# Fitting a helical minibinder to pyrroline-5-carboxylate reductase 3

How can a small protein cover a surface where greasy side chains lie beside polar and charged ones? Burying hydrocarbon is favorable, but a polar group stripped of water usually needs a new partner. That is the problem at this site on pyrroline-5-carboxylate reductase 3 from Percomorphaceae. All structures and outcomes here come from computational prediction, with nothing measured in a lab.

Target sequence: MNLDAQQRIGFIGAGNMAFGIAKGMLSGNVLPANIKVSAPSSMNLGRFQELGISVTHSNTEVVCGSDVVFVAVKPHMIPRVLIEVSQHITKKQIIVSVAAGVTLAMLEELLPENSIVIRLMPNLPCLVQEGALLFALGTNAKGADGALLLSLLHCCGLVEEVPETWIDVHTGLSGSGVAFGAGKLLRDSGKHPAQLRAEVCTPGGTTIYGLHTLEQGGVRASVMSAVESATQRARDLGKK

Starting binder: SREVRILRFMIEEHIINVKFILRFGIDTGMSREELEEMLKRLKELLSEVEDDMSPEEIAEIIEKLMKILSN

This is the structural model for those sequences.
């Protein structure tokens, strides 16, 4: 029996990505009774309750009752949420952010000095448990923390631990393609792909293409940084 | 190497994303034919990745990946 079956899991945020990840965990070894989800309104909580998952409007309740806390709010809400719960976070929780574009440095700045933080980058197919998830360990996260996260997420899709620079490279590559712009919008909106398609085609749809254009400016620099890191590692190994 | 494993994972993730777009008919501004060609090129690129690649070879694959995703 995996030890992860005994973990208390929290979600701050009840959007489609939180739901997809939670369903993936239930397909694995995590029991519904060990998951708690918070959101500011009841709008998205019903589907969690149907799976036997406890729900609340209190982010503090989620943090205090959990060993692993997924922060699944929109990126712009991260500072408010983390400041709200910061005094309740200790070395006993692993904080896992799925917020797009929010770095480990940003997360750690908002949390107590010794907080255990992991940056997770899921993709849209996680909504149907066929995803690919990259994660990077923060300053205080150890190999065992990553191994636990991997075991919790193995039924959500393919999971790989990477240096944070590779998450940044992948974000840049995703932003260069229209497909990834649409994927980011779906994760943030909480809407089914068909509904989102209709919204992108409206007169206001240029926002997605504008986001894509802004991200393209950084892709070459991010790729070169990843190549430099790989090159330096090869040189270090070759010195033997 | 770990770098090659990560490179494979990234290419596989783009394949997964394109398959998802095709499956659900997500309007990306690309035609179905363009997406299917992208998928074909991504699969071909994945087959070029070898376990023992130099940093220069890894960079070449990344550059090809950028070209596939940009066009």
């Amino acid at each position: 029996m995996n030890l992860d079956a005994q973990q208390r899991i929290g979600f701050i945020g009840a959007g489609n990505m939180a739901f997809g990840i939670a369903k993936g965990m239930l397909s694995g070894n995590v029991l519904p009774a060990n998951i708690k989800v918070s959101a500011p309104s009841s709008m998205n909580l019903g589907r969690f309750q149907e799976l036997g998952i406890s729900v609340t409007h209190s982010n503090t309740e989620v943090v205090c009752g959990s060993d692993v806390v997924f922060v699944a709010v929109k990126p712009h809400m991260i500072p408010r949420v983390l400041i709200e719960v910061s005094q309740h976070i200790t070395k006993k929780q692993i904080i896992v952010s799925v917020a797009a574009g929010v770095t480990l440095a940003m997360l750690e700045e908002l949390l107590p000095e010794n907080s255990i933080v992991i940056r997770l980058m899921p993709n849209l197919p996680c909504l149907v448990q066929e995803g690919a998830l990259l994660f990077a360990l923060g300053t205080n996260a150890k190999g065992a923390d990553g191994a636990l996260l991997l075991s919790l997420l193995h039924c959500c899709g393919l999971v790989e631990e990477v240096p944070e620079t590779w998450i940044d490279v992948h974000t840049g590559l995703s932003g260069s393609g229209v497909a990834f712009g649409a994927g980011k919008l779906l994760r943030d909106s909480g809407k089914h792909p068909a509904q989102l398609r209709a919204e992108v085609c409206t007169p206001g749809g240029t926002t997605i293409y504008g986001l894509h254009t802004l991200e393209q400016g950084g892709v070459r620099a991010s790729v070169m940084s990843a190549v430099e890191s790989a090159t330096q590692r090869a040189r270090d190994l070759g010195k033997k | 190497s770990r770098e090659v494993r990560i490179l494979r994972f990234m290419i596989e993730e783009h394949i997964i994303n394109v398959k998802f777009i095709l499956r659900f008919g997500i309007d990306t501004g690309m035609s179905r034919e363009e997406l299917e060609e992208m998928l074909k090129r991504l699969k071909e690129l994945l087959s070029e990745v070898e376990d023992d690649m130099s940093p220069e070879e890894i960079a070449e694959i990344i550059e090809k990946l950028m070209k596939i995703l940009s066009n």

The binder has 71 residues, so residues numbered above 100 are the target's. Each mutant is made from, and compared with, the parent, meaning the best design so far.

## E3→R + F9→I

What follows when helix 1 has a charge reversed and an aromatic ring removed?

Result: Predicted affinity decreases sharply, and the parent stays. Binder F9 lies against the target's strand residues A132, L133, L134, L158, V159 and E160, while E3 only grazes A230. The mutant cannot be placed reliably. Losing the ring is the likelier cause, though neither substitution is tested alone.

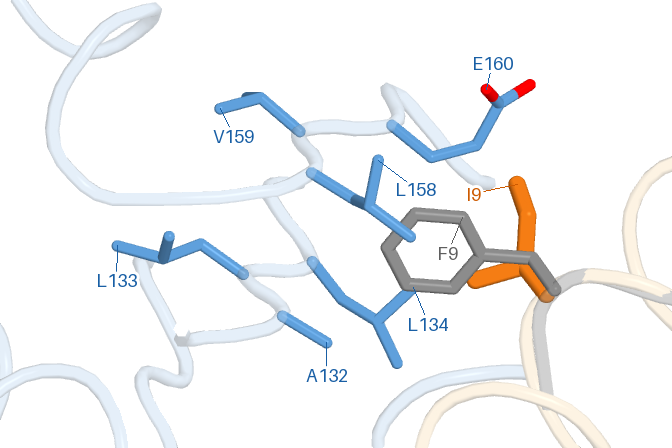
F9→I laid onto the parent's pose, with the old side chain gray, the new one orange, and target A132–L134 and L158–E160 blue. Only one of the repeated predictions is pictured each time, with dashes for its possible hydrogen bonds; the description keeps to bonds found in a majority of the models.

## L69→I

Does moving one branch point in helix 3 matter?

Result: Predicted binding is reduced, so leucine stays. L69 rests on target L173, whereas the mutant's placement is uncertain. Branching nearer the backbone may fit that contact, or the helix, less well.

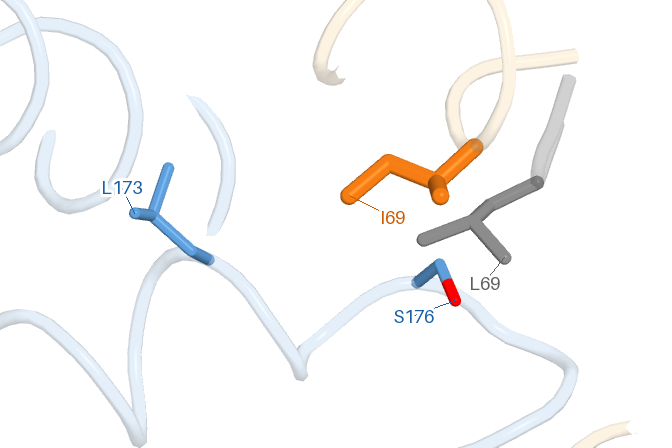
L69→I beside target L173 and S176.

## I21→Y + I26→V

What comes of a larger residue in helix 1 and a smaller one in the following loop?

Result: The modelled interface improves, and this mutant becomes the parent. I21 contacts target A179, while Y21 only brushes L124. I26 skims A182, L186, P193 and R197, while V26 has no consistent partner. These sparser contacts do not explain the gain.

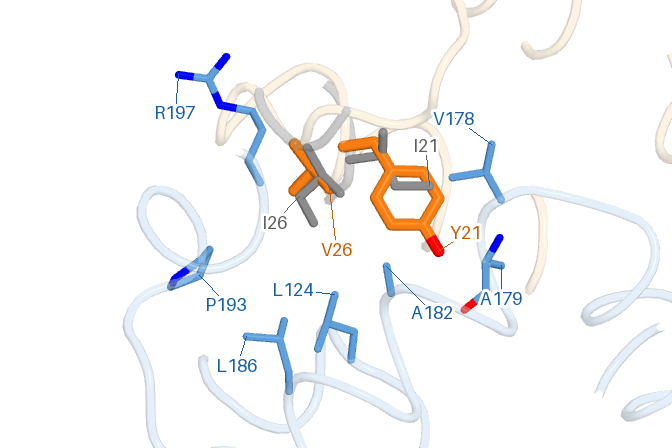
I21→Y + I26→V with target residues including L124, A179, L186 and P193.

## M10→I

How does a branched side chain compare with flexible methionine in helix 1?

Result: Predicted affinity increases, and I10 is carried forward. Both residues sit against target W166 and H170. Since the partners are the same, the stiffer isoleucine may simply fit these rings with less loss of freedom.

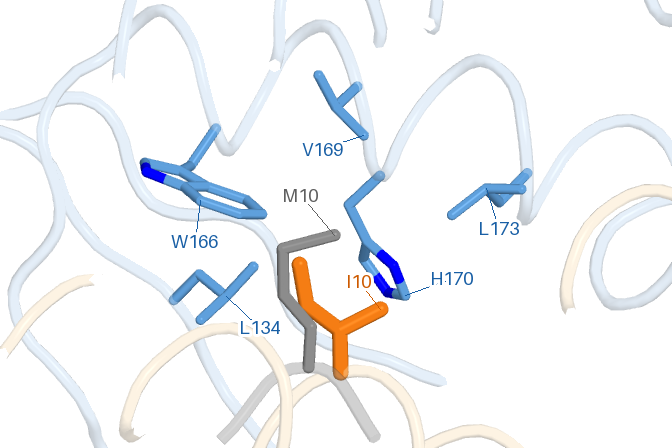
M10→I among target L134, W166, V169, H170 and L173.

## F9→L + N17→H

Can leucine and histidine take over these helix 1 positions?

Result: The mutant is a far poorer predicted binder and is dropped. In the parent, F9 covers the target's strands and N17 hydrogen-bonds to N123; the mutant has no dependable pose. Leucine may cover too little surface, histidine may misplace the hydrogen bond, or both.

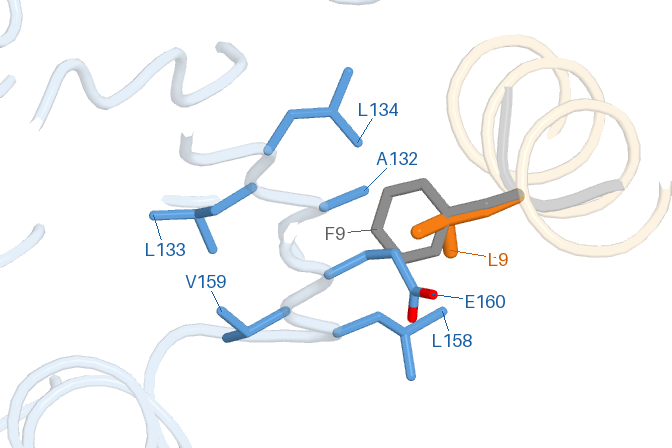
F9→L laid onto the parent's pose, near target A132–L134 and L158–E160.

## E63→S + L65→F

What if helix 3 loses a charge and gains a ring?

Result: The modelled interface deteriorates greatly, and the parent is kept. E63 forms a salt bridge with target R220, and L65 touches L173. With no trustworthy mutant pose, crowding by phenylalanine and loss of the charge pair both remain possible causes.

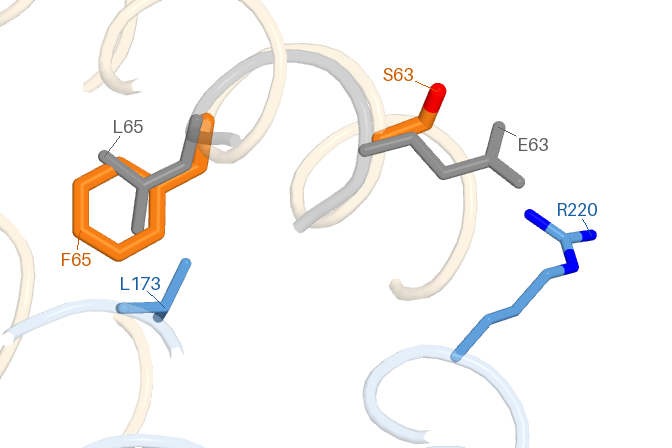
E63→S + L65→F laid onto the parent's pose, with target L173 and R220.

## E13→Y + I16→V

How does helix 1 fare with tyrosine for glutamate and a shortened isoleucine?

Result: It is far inferior by the score, so neither substitution is kept. Y13 retains glutamate's contacts with target N123, A132 and H170, including the hydrogen bond to H170, and adds L134. V16 keeps P125 and adds G131. However, the binder shifts and its H14 loses target L173, suggesting that the added local contacts come at the expense of overall fit.

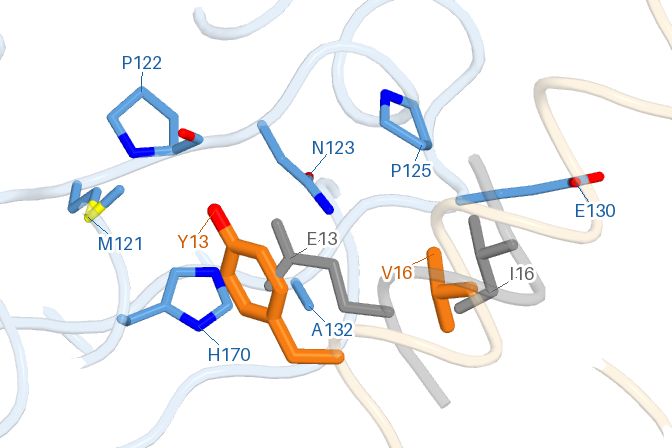
E13→Y + I16→V near target N123, P125, A132 and H170.

## I6→F + I16→L

Can other hydrophobic residues replace two isoleucines in helix 1?

Result: Predicted binding is greatly reduced, and both isoleucines stay. Position 6 keeps target W166 but trades V162 for L134, while position 16 leaves P125 for E130 and L158. The binder moves, gaining some contacts but pulling I10 off W166 and H170, and F9 off V159. Shape apparently matters even when hydrophobic character is preserved.

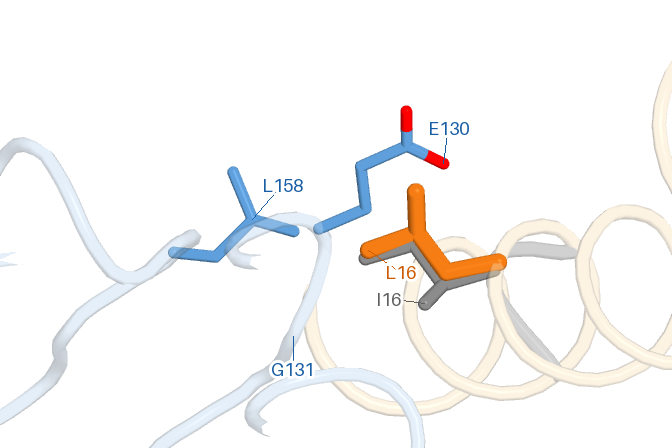
I16→L with target E130, G131 and L158, the parent laid onto the mutant's pose.

## I10→V

What does removing one carbon at position 10 do?

Result: Predicted affinity decreases steeply, so I10 remains. Isoleucine lies against target W166 and H170, but the valine mutant finds no convincing placement. Valine shares isoleucine's branching, so it probably lacks the reach that both isoleucine and methionine provide.

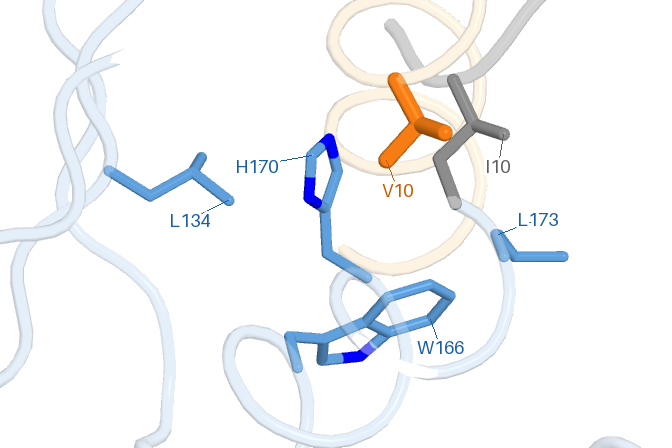
I10→V among target L134, W166, H170 and L173.

## F20→V + L69→I

What happens when valine replaces a ring in helix 1, alongside isoleucine in helix 3?

Result: This is a much poorer predicted binder, and it is set aside. The parent's F20 spans target L124, P125 and V128, and L69 meets L173; the mutant's pose is unresolved. L69→I alone does less harm in an earlier parent, which suggests that losing the ring adds to the damage.

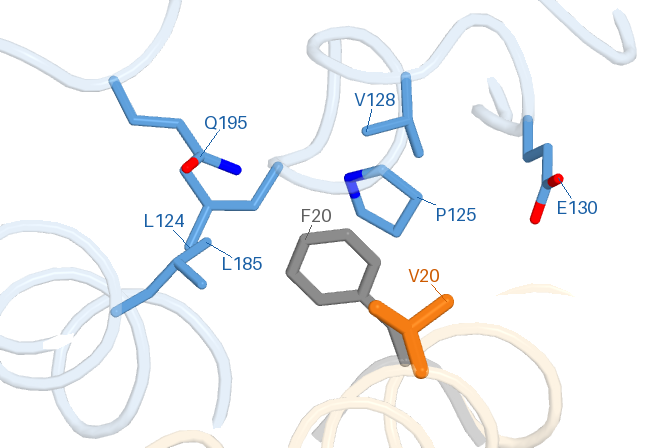
F20→V laid onto the parent's pose, near target L124, P125 and V128.

## R2→Y + T28→V

How do less polar residues fare at the start of helix 1 and in the loop?

Result: The modelled interface deteriorates severely, leaving the parent in place. R2 hydrogen-bonds to the backbone of target E161 and leans on P163, while T28 touches F180. The mutant cannot be positioned with confidence. Losing arginine's hydrogen bond may contribute, but the two effects cannot be separated.

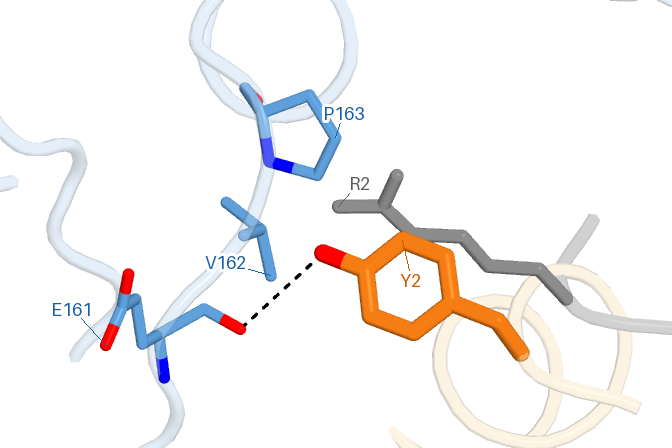
R2→Y beside target E161, V162 and P163.

## I16→L + F24→L

Does leucine suit these two positions in helix 1?

Result: Predicted binding is strongly reduced, and the mutant is discarded. I16 and F24 contact target P125 and V128 respectively, and no reliable pose emerges without them. Either leucine could disturb the fit along this hydrophobic patch.

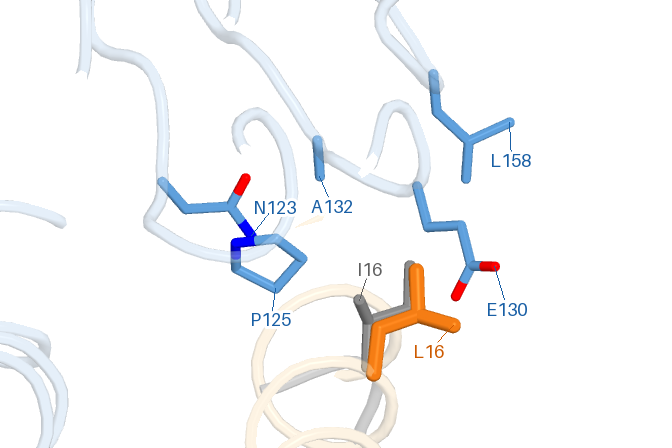
I16→L laid onto the parent's pose, near target N123, P125 and E130.

## E13→A + I62→L

What follows from trimming a glutamate in helix 1 and rebranching a residue in helix 3?

Result: Predicted binding is improved, and both substitutions enter the parent. A13 only brushes target N123, A132 and H170, and binder H14 now supplies a hydrogen bond to H170 in place of E13. L62 keeps the contact with V223 and also reaches W166. Burying less charge and extending the packing are both plausible contributors.

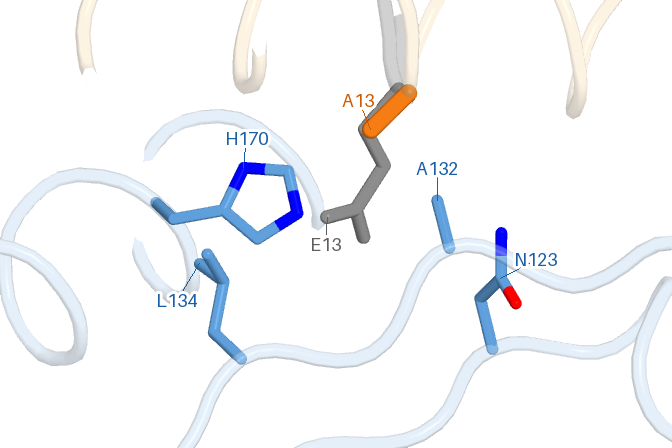
E13→A with target N123, A132, L134 and H170.

## I10→Q

Can a polar side chain serve at position 10?

Result: The mutant is markedly inferior by the score, so isoleucine stays. Q10 still touches target W166 and H170, and adds hydrogen bonds to H170 and the W166 backbone. Yet the pose shifts, separating binder R2 from E161, E3 from W166 and P55 from V227. The new bonds seem unable to repay the cost of burying an amide and moving the binder.

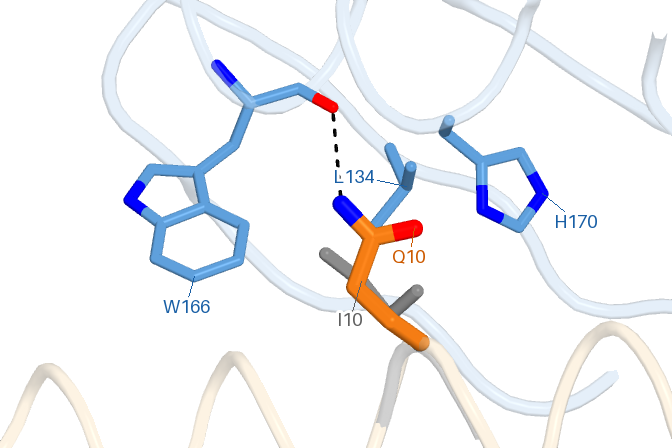
I10→Q with target L134, W166 and H170, the parent laid onto the mutant's pose.

## E63→M

What does exchanging a charge for methionine do in helix 3?

Result: Predicted binding is essentially unchanged, and the parent is retained. In this parent E63 only grazes target R220, and M63 similarly skims M224, while binder P55 loses V227. Position 63 appears peripheral here.

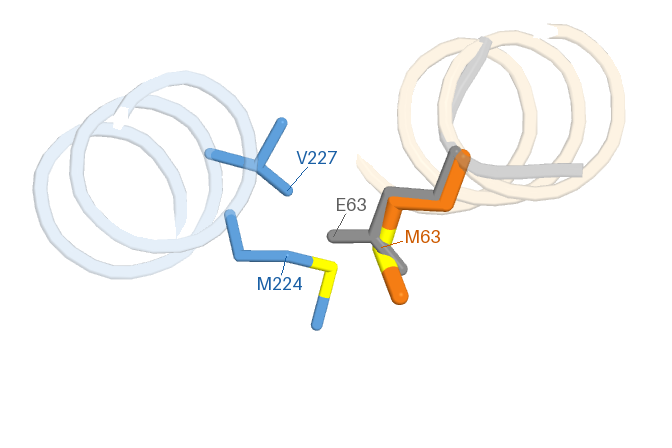
E63→M with target M224 and V227, the parent laid onto the mutant's pose.

## F20→Y + M66→V

What about adding a hydroxyl in helix 1 and shortening a side chain in helix 3?

Result: Predicted affinity stays about level, and the substitutions are not adopted. Y20 covers target L124, P125 and V128 as phenylalanine does, and V66 keeps methionine's partners, L173 and V219. The preserved packing probably accounts for the tolerance.

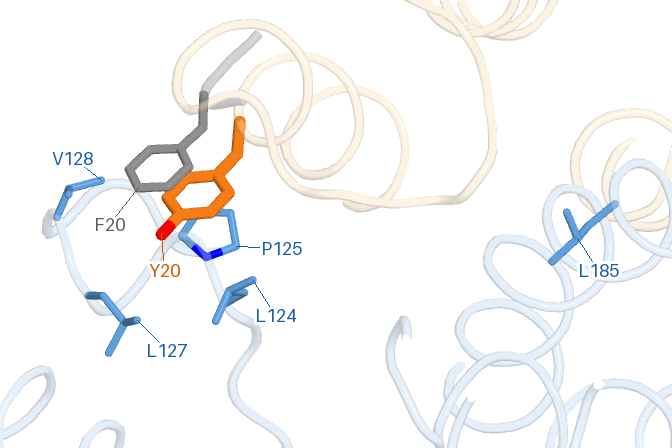
F20→Y near target L124, P125 and V128.

## The final design: M10→I + E13→A + I21→Y + I26→V + I62→L

The best design overall is a far better predicted binder than the start, and its interface is modelled with confidence.

Final binder: SREVRILRFIIEAHIINVKFYLRFGVDTGMSREELEEMLKRLKELLSEVEDDMSPEEIAEILEKLMKILSN

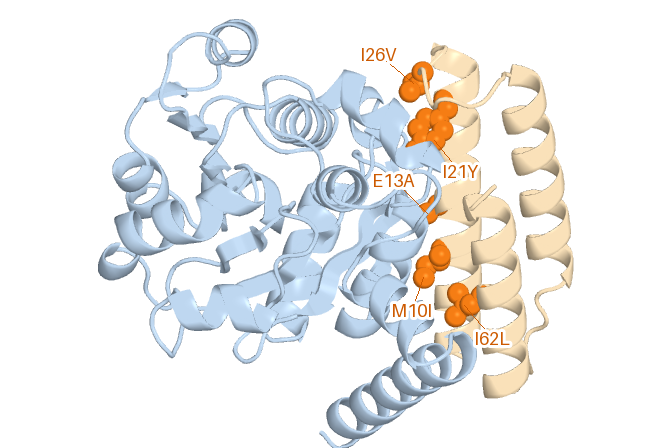
The final complex, with the target pale blue, the binder pale orange and side chains that differ from the start as orange spheres.

## What this target wants from a binder

The predictions favor a closely fitted hydrophobic face on helix 1. Aromatic F9 covers the target's strands, I6 and I10 meet W166, and I16, F20 and F24 cover the patch around P125 and V128. Position 10 has the clearest evidence: isoleucine is preferred to methionine, and strongly to valine or glutamine. Position 20 appears to accept phenylalanine or tyrosine.

On helix 3, the favored design uses nonaromatic, nonpolar side chains: L62 against W166 and V223, and L65, M66 and L69 around L173. Its polar contacts pair binder R2 with the E161 backbone, R5 with E160, H14 with H170, N17 with N123 and R23 with E130. A small residue suffices at position 13.

The predictions disfavor isoleucine at 69 and, on the less certain evidence of paired substitutions, removing the rings at 9, 20 or 24, adding rings at 6, 13 or 65, and replacing R2, I16 or N17. Extra local contacts bring no predicted benefit in the mutants where the rest of the binder shifts out of place.